The starting design is a helical minibinder of 65 residues that lays its first helix against an Imm1 family immunity protein from Streptomycetaceae. Every structure and binding verdict here comes from a computed prediction of the interface, not a measurement.

Target sequence: MKSTMPPEKWHESNERQEDYAMAVILKVFGDPSVYLGSGGELERYLDDIFAKENQSGYVNLYFQLLWGEDIMIDNALAVGVDYDSGYGATLWWCDMGIAEEVFSSIGPDVADFVWVSWNPNPPEADPEIVADSGCPTFFNRVSAIPLGQVRSVVEEYFRVGTGFRPDGTEWAKGHFTGELYEEEG

Starting design: SKMLVNYNAQKAVFLFKLFVLDNPKNVPLVEEKMEEILAIAKKEVSEEDYQEVKKQFQEMLDAIR

Computed backbone of the complex, before any changes:
């Protein structure tokens, strides 16, 4: 059960696409966007974000894995970093098409929802981690995880490189605003 | 239900903010997602709520023109 599925004719077509665009790139959205092509580049970038003896306030970061041209809208990892509290939170989404092809163990219900970090031992005081500064919206208190764990989630996202939901934190079903999904209104 | 429609409308807002504003070439892809959401809304909510969601999406698209 450990072996990957053998290639099929369909997978042969995917291999030709890989020959055109072999590098896995982690795009960081911004003005301008940053494109990270190696673990070393990512480490340097994250060192700037997370090694902050003197930083205050917050930052929101948005990541997308690219396996070719960047005109696809098929995955995102969003991160809130709150320097004042030392906590952050994560939000993950991927398109159903990727989930069916690449992440059969995830299933359609997981891939068609957004997921937010979940901490079994959340801070007692709500850090009020910003999820979307434009509105603003906030992650729930129970989504707050230590900044070191946030960093590990981003590192895993790039290292695994498939768009799979990272294992570096627990997850709960959420809204695209960063809040927990409530099945009853 | 109205809750499901609201959830998916938030998805369209997220995709628009992240992908369309970054790269206008993504407009057709986000419009496709918007159309999927509108089809759900037409079946699940009142005509009034459906038209409200449709108006919201059109206003977002118009803002980039």
């Amino acid at each position: 059960m450990k072996s990957t599925m053998p290639p099929e004719k369909w997978h042969e077509s995917n291999e030709r696409q890989e020959d055109y665009a072999m590098a896995v790139i982690l795009k960081v959205f911004g003005d301008p966007s940053v494109y990270l092509g190696s673990g070393g580049e990512l480490e340097r970038y994250l060192d700037d974000i997370f090694a902050k003896e003197n930083q205050s306030g917050y930052v929101n970061l948005y990541f997308q894995l690219l396996w070719g041209e960047d005109i696809m809208i098929d995955n995102a990892l969003a991160v809130g970093v709150d320097y004042d509290s030392g906590y952050g939170a994560t939000l993950w989404w991927c398109d159903m098409g990727i989930a069916e092809e690449v992440f059969s163990s995830i299933g359609p219900d997981v891939a068609d929802f957004v997921w937010v970090s979940w901490n079994p031992n959340p801070p007692e005081a709500d850090p009020e981690i910003v999820a979307d500064s434009g509105c603003p919206t906030f992650f729930n208190r129970v989504s707050a995880i230590p900044l070191g764990q946030v960093r590990s989630v981003v590192e895993e996202y790039f290292r695994v490189g498939t768009g799979f939901r990272p294992d570096g934190t627990e997850w709960a079903k959420g809204h695209f605003t960063g809040e927990l999904y409530e099945e009853e209104g | 239900s109205k809750m499901l429609v609201n959830y998916n409308a938030q998805k369209a807002v997220f995709l628009f903010k992240l992908f369309v504003l970054d790269n206008p070439k993504n407009v057709p892809l986000v419009e496709e997602k918007m159309e999927e959401i509108l089809a759900i809304a037409k079946k699940e909510v009142s005509e009034e709520d459906y038209q409200e969601v449709k108006k919201q999406f059109q206003e977002m698209l118009d803002a980039i023109r």

Near one end of that helix, binder Y7 nestles among target F113, V114, H175, F176 and Y181. In the middle, binder F14, L15, L18 and F19 cover a largely hydrophobic surface that includes target F29, Y62, I73, A76 and W93. Binder K11, K17 and D22 form salt bridges with target D112, D132 and K27, respectively. The second helix adds contacts with target I71, I73 and D95. This design is the first running best, and changes carry forward only if they improve on it.

What does L21I do in the first helix?

Result: The modelled interaction gets much weaker. Binder L21 has no steady partner on the target, yet with isoleucine the binder cannot be placed reliably. The contacts do not explain this, though isoleucine branches close to the backbone and may suit the helix less well.

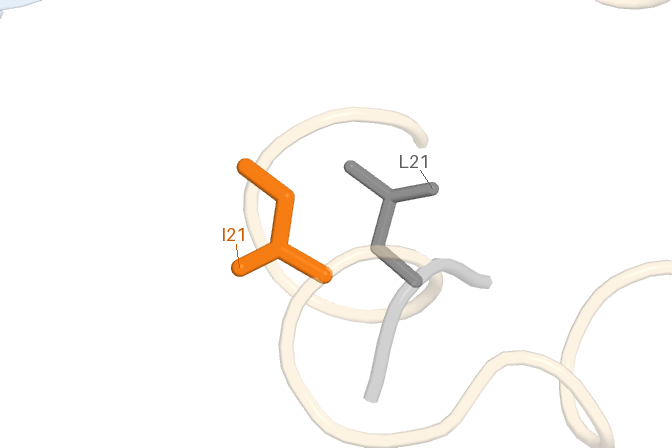
L21I, with the old side chain gray and the new one orange; target residues, blue in close-ups, are too distant to appear here. Dashes in these pictures mark polar contacts in a single prediction; the text counts only contacts that most of the models share.

How does Y7I fare, trading a ring for a smaller, branched side chain?

Result: The calculation disfavors it. Isoleucine still touches target F113, H175 and Y181, but gives up packing on V114 and F176 and the tyrosine's hydrogen bonds to the backbone of V114 and G174. Binder K11 also loses its salt bridge. A flat ring probably fits this aromatic patch better.

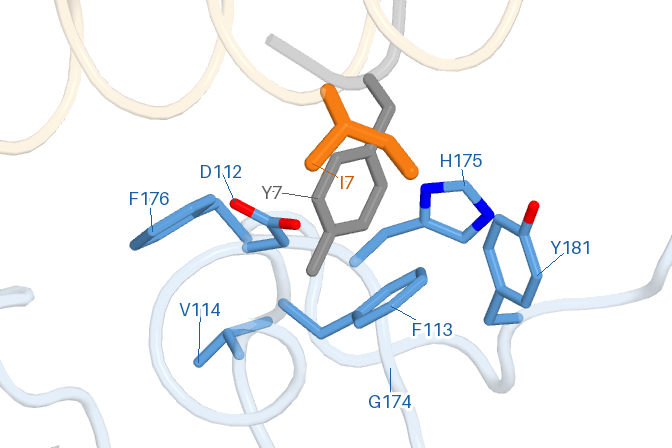
Y7I among target F113, V114, G174, H175, F176 and Y181.

What about L18W in the first helix with L29I in the second?

Result: The pair is strongly disfavored by the calculation. Binder L18 normally rests on target F29 and Y62, and binder L29 on target I73. The variant has no dependable pose. Tryptophan may be too bulky, but either change could be responsible.

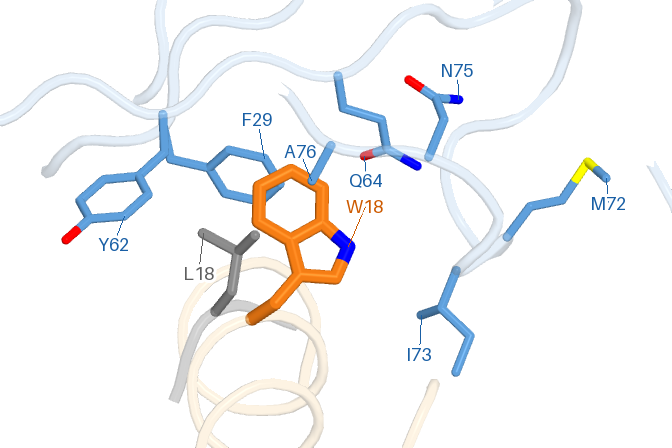
L18W laid onto the earlier pose, near target F29, Y62, I73 and A76.

What happens with F14A, in the middle of the first helix?

Result: Predicted binding falls sharply. The phenylalanine lies against target A76 and F176, and without it the binder finds no convincing position. Alanine's methyl group likely leaves a gap at the center of the hydrophobic interface.

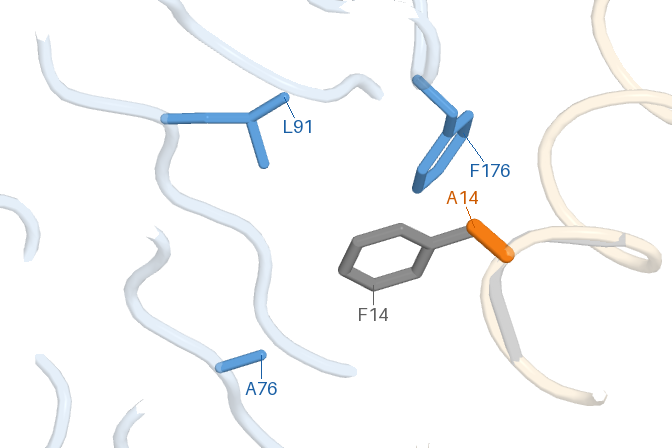
F14A laid onto the earlier pose, with target A76, L91 and F176.

How does the design respond to N23H, in the loop after the first helix?

Result: The modelled interaction becomes far weaker. Binder N23 only grazes target D70, and the variant's placement is uncertain, so the contacts offer little explanation. Asparagine can adopt unusual backbone angles, which this turn may need.

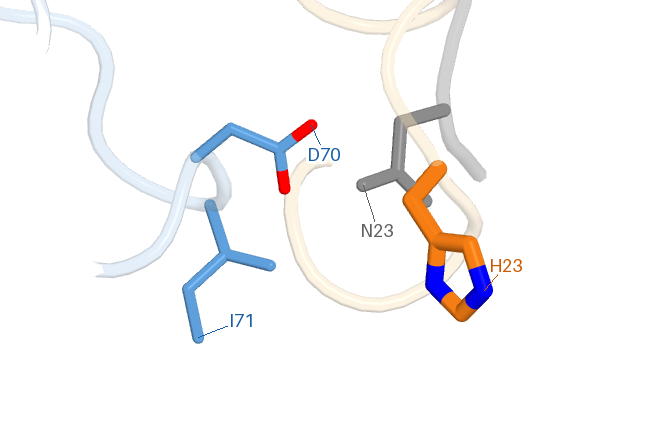
N23H laid onto the earlier pose, beside target D70 and I71.

What comes of combining L15M in the first helix with N26W in the second?

Result: Predicted binding is about the same, so neither change is kept. Methionine retains the leucine's contact with target W93 and also reaches I73, while tryptophan gives up the asparagine's contact with I73 and finds no lasting replacement. The binder shifts, and its Y7 moves from target F113, V114 and H175 toward D112. Gains and losses may cancel.

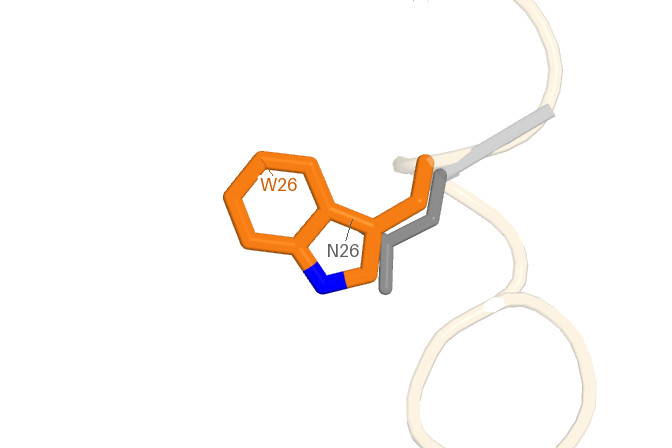
N26W, with the old binder laid onto the new pose and no target residue near enough to draw.

And Y7W with D22S, toward opposite ends of the first helix?

Result: The calculation strongly disfavors this combination. It alters both the ring in the target's aromatic patch and the carboxylate that meets target K27 and S33, and no trustworthy pose emerges. Tryptophan might crowd the patch, but its effect cannot be separated from the serine's.

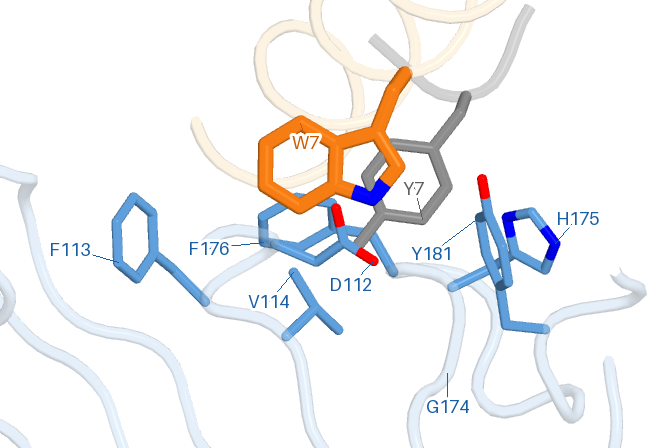
Y7W with target F113, V114, H175, F176 and Y181.

Where does L18Y together with D22E lead?

Result: To a much weaker modelled interaction. Both original residues lean on target F29, and the variant cannot be positioned with confidence. Glutamate preserves the charge, whereas tyrosine brings bulk and a hydroxyl to a hydrophobic contact. That makes L18Y the likelier cause, though the trial does not isolate it.

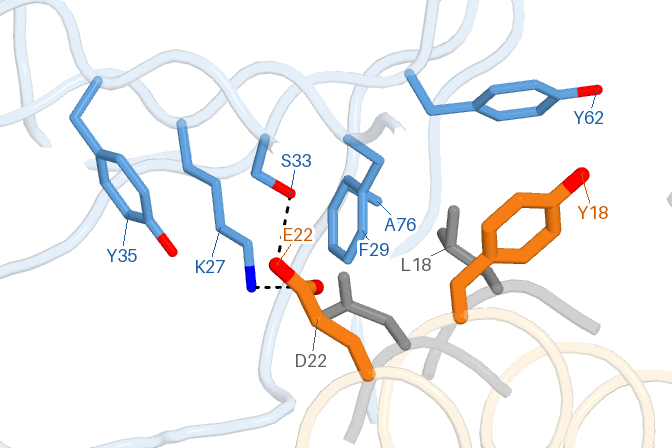
L18Y and D22E near target K27, F29, S33 and Y62.

What does D22F do on its own?

Result: The modelled interaction is essentially unchanged, and the starting design remains the running best. The salt bridge to target K27 and hydrogen bond to S33 disappear, while the new ring lies against target F29 and Y62. The pose shifts too, bringing binder Y7 to target W93 and D112. Hydrophobic packing seems able to stand in for the polar contacts here.

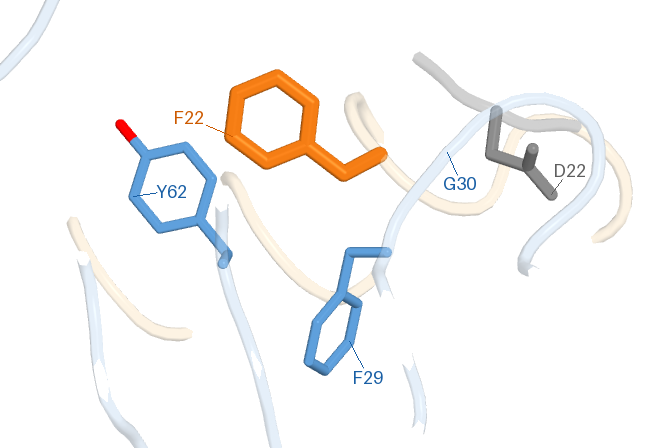
D22F with target F29, G30 and Y62, the old binder laid onto the new pose.

How do K11M and L18H work together on the first helix?

Result: Predicted binding is far weaker. Methionine cannot form the lysine's salt bridge to target D112, and histidine puts a polar ring where leucine meets target F29 and Y62. Either could hurt, and there is no reliable pose to inspect.

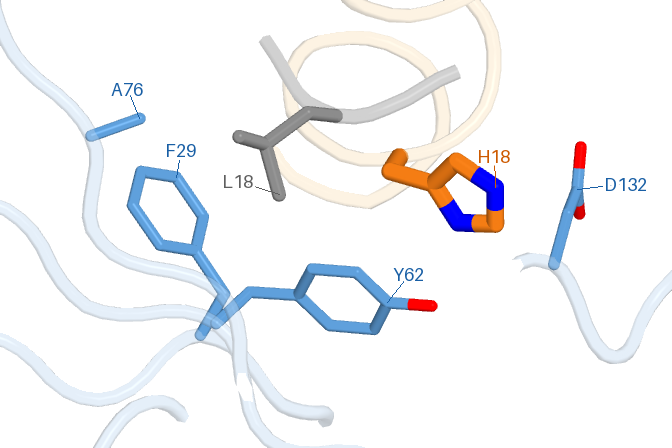
L18H near target F29, Y62, A76 and D132.

What about the single change K11L?

Result: The modelled interaction gets weaker. Leucine keeps contact with target F176 and adds W93, but loses the salt bridge to D112. Binder Y7 also lets go of target H175, Y181 and the V114 backbone. The extra packing apparently does not repay these losses.

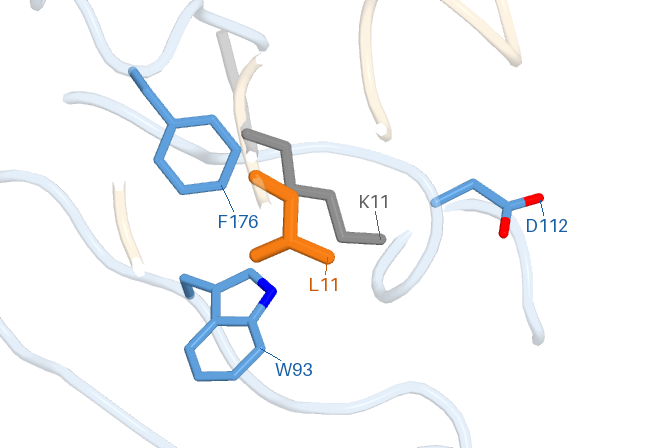
K11L with target W93, D112 and F176.

What happens when Y7F is paired with D22E?

Result: The modelled interaction gets much stronger, and this variant becomes the running best. Binder F7 packs against target F113 and F176 without the tyrosine's hydrogen bonds. Binder E22 keeps the links to target K27, F29 and S33 and adds packing on S33, although it sits near the like charge of target D70.

The binder also shifts. Its Q10, K11 and F14 gain contacts with target F176, W93 and Y62, respectively, while its F19 leaves target F29 and Q64. Dropping the hydroxyl and lengthening the acid may let the helix seat better, but neither change earns the credit alone. Since D22E is tolerated here, L18Y looks more suspect in their earlier pairing.

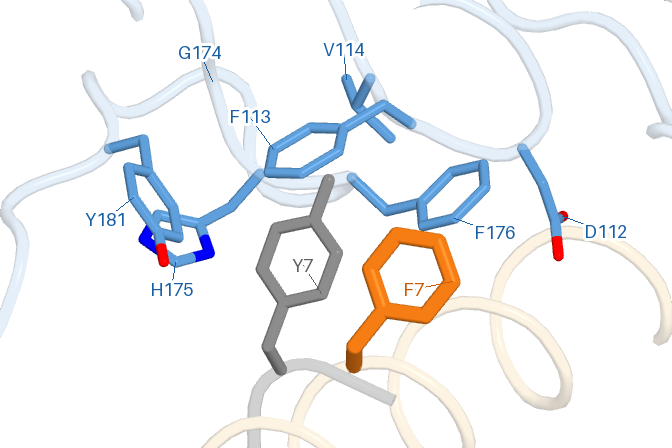
Y7F among target D112, F113, V114, H175, F176 and Y181.

With F7 and E22 carried forward, what do K17Y and E22T do?

Result: They are heavily disfavored by the calculation. The changes remove the charges that pair with target D132 and K27, and the binder has no well-defined placement. Losing both salt bridges is a plausible cause, with each one's share unknown.

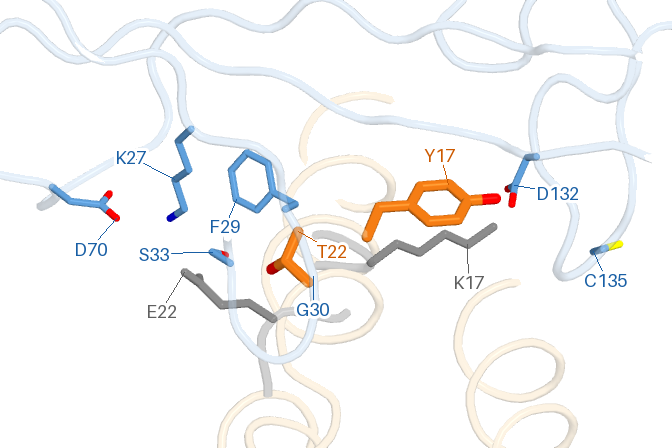
K17Y and E22T laid onto the earlier pose, with target K27, F29, S33 and D132.

How about K17H and E22N at the same positions?

Result: Again, the modelled interaction is much weaker. Histidine and asparagine can form hydrogen bonds, but they are shorter than the residues they replace and largely uncharged. They probably cannot hold target D132 and K27 in the same way, though the pose is too uncertain to tell.

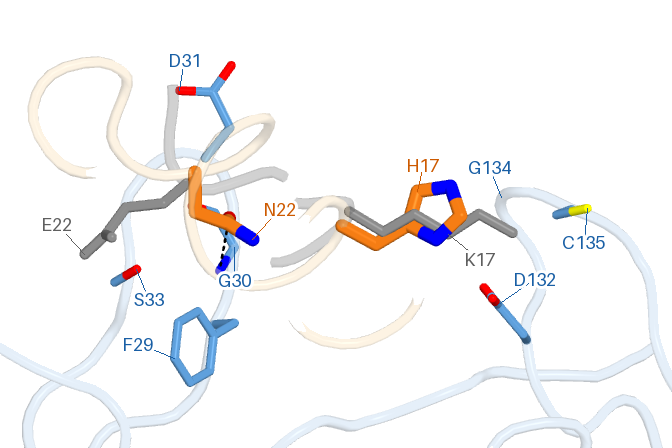
K17H and E22N near target F29, S33, D132 and C135.

What does K17Q do with E22 left in place?

Result: Predicted binding drops steeply. Lysine both packs against target D132 and pairs with its charge, whereas glutamine hardly reaches it. The binder shifts, pulling its F14 off target A78 and its L18 off target I73. This single change suggests that the charge at binder position 17 matters, consistent with the tyrosine and histidine variants.

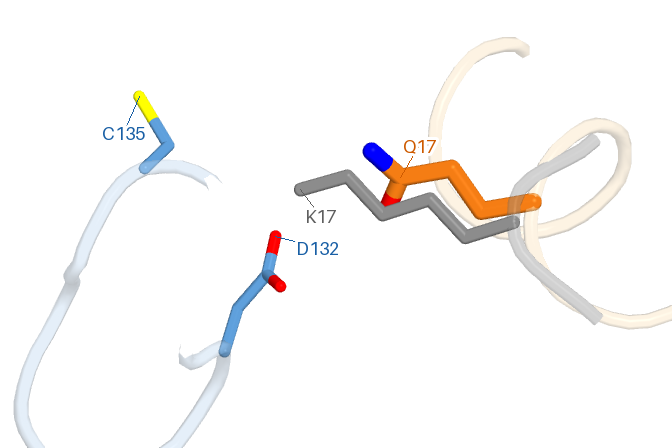
K17Q beside target D132 and C135.

Over on the third helix, what is the effect of A63K?

Result: The calculation disfavors it by a wide margin. Alanine sits against target G134, while lysine makes no consistent contact. In the shifted pose, binder K17 loses its packing on target D132, and binder F14 and L18 lose target A78 and I73. A close approach to glycine probably leaves room only for a small side chain.

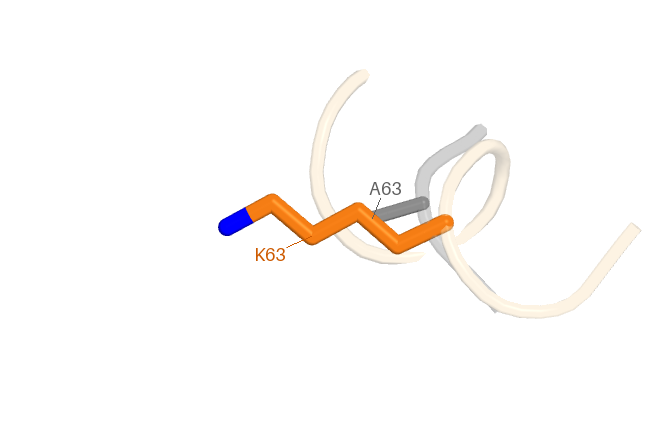
A63K, with the old binder laid onto the new pose and no target residue close enough to show.

What does M3R do near the start of the first helix?

Result: The modelled interaction gets stronger, and the change joins the running best. Methionine touches only target Y181. Arginine keeps that contact, adds F113 and donates a hydrogen bond to the backbone of D112. Binder L4 now meets target D112, and binder Q10 bonds to the backbone of target F176, although binder K11 loses its salt bridge. Arginine likely suits this edge because it can lie along aromatic rings while its tip reaches a backbone oxygen.

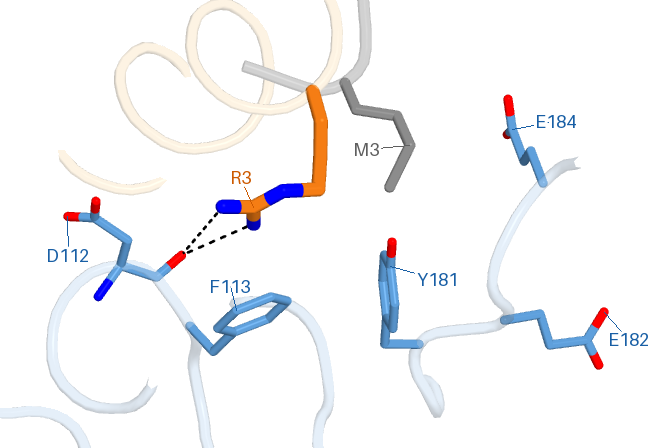
M3R with target D112, F113, Y181, E182 and E184.

The overall best design carries M3R, Y7F and D22E. Its interface is predicted with confidence, and its modelled interaction is much stronger than the starting design's.

Final design: SKRLVNFNAQKAVFLFKLFVLENPKNVPLVEEKMEEILAIAKKEVSEEDYQEVKKQFQEMLDAIR

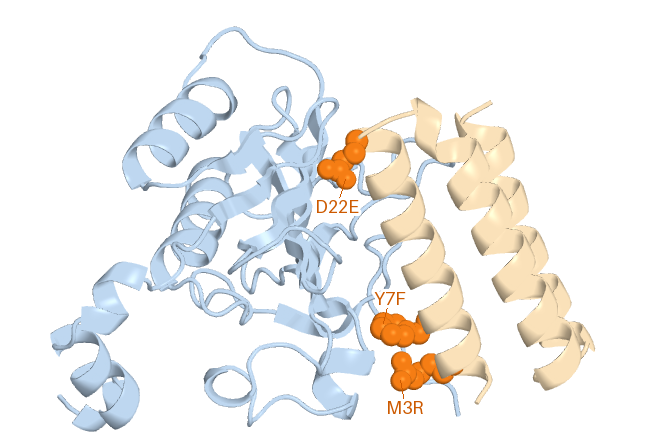
The whole final complex, with the target pale blue, the binder pale orange and the side chains changed by M3R, Y7F and D22E as orange spheres.

Against this target, the predictions favor a helix with a hydrophobic center flanked by polar contacts. At the center, they favor phenylalanine at binder position 14, against target Y62, A76, A78 and F176, and leucine at binder position 18, against target F29, Y62 and I73. At the target's aromatic patch around F113, they favor arginine at binder position 3 and phenylalanine at 7, the latter supported only in combination with glutamate at 22, which pairs with target K27.

The salt bridges appear unequal. Binder K17 with target D132 has the strongest support, while phenylalanine can replace the starting design's acid at 22 with little predicted effect. Lysine is favored over leucine at binder position 11, yet the best design does without its salt bridge.

The predictions argue against shrinking binder F14, neutralizing K17, putting isoleucine at 7 or replacing the small A63 with a long, charged residue. Rings at binder position 18 also look risky, though each comes with a second change. Binder L21 and N23 are best retained as well: both have little contact with the target at the start, yet L21I and N23H each sharply weaken predicted binding.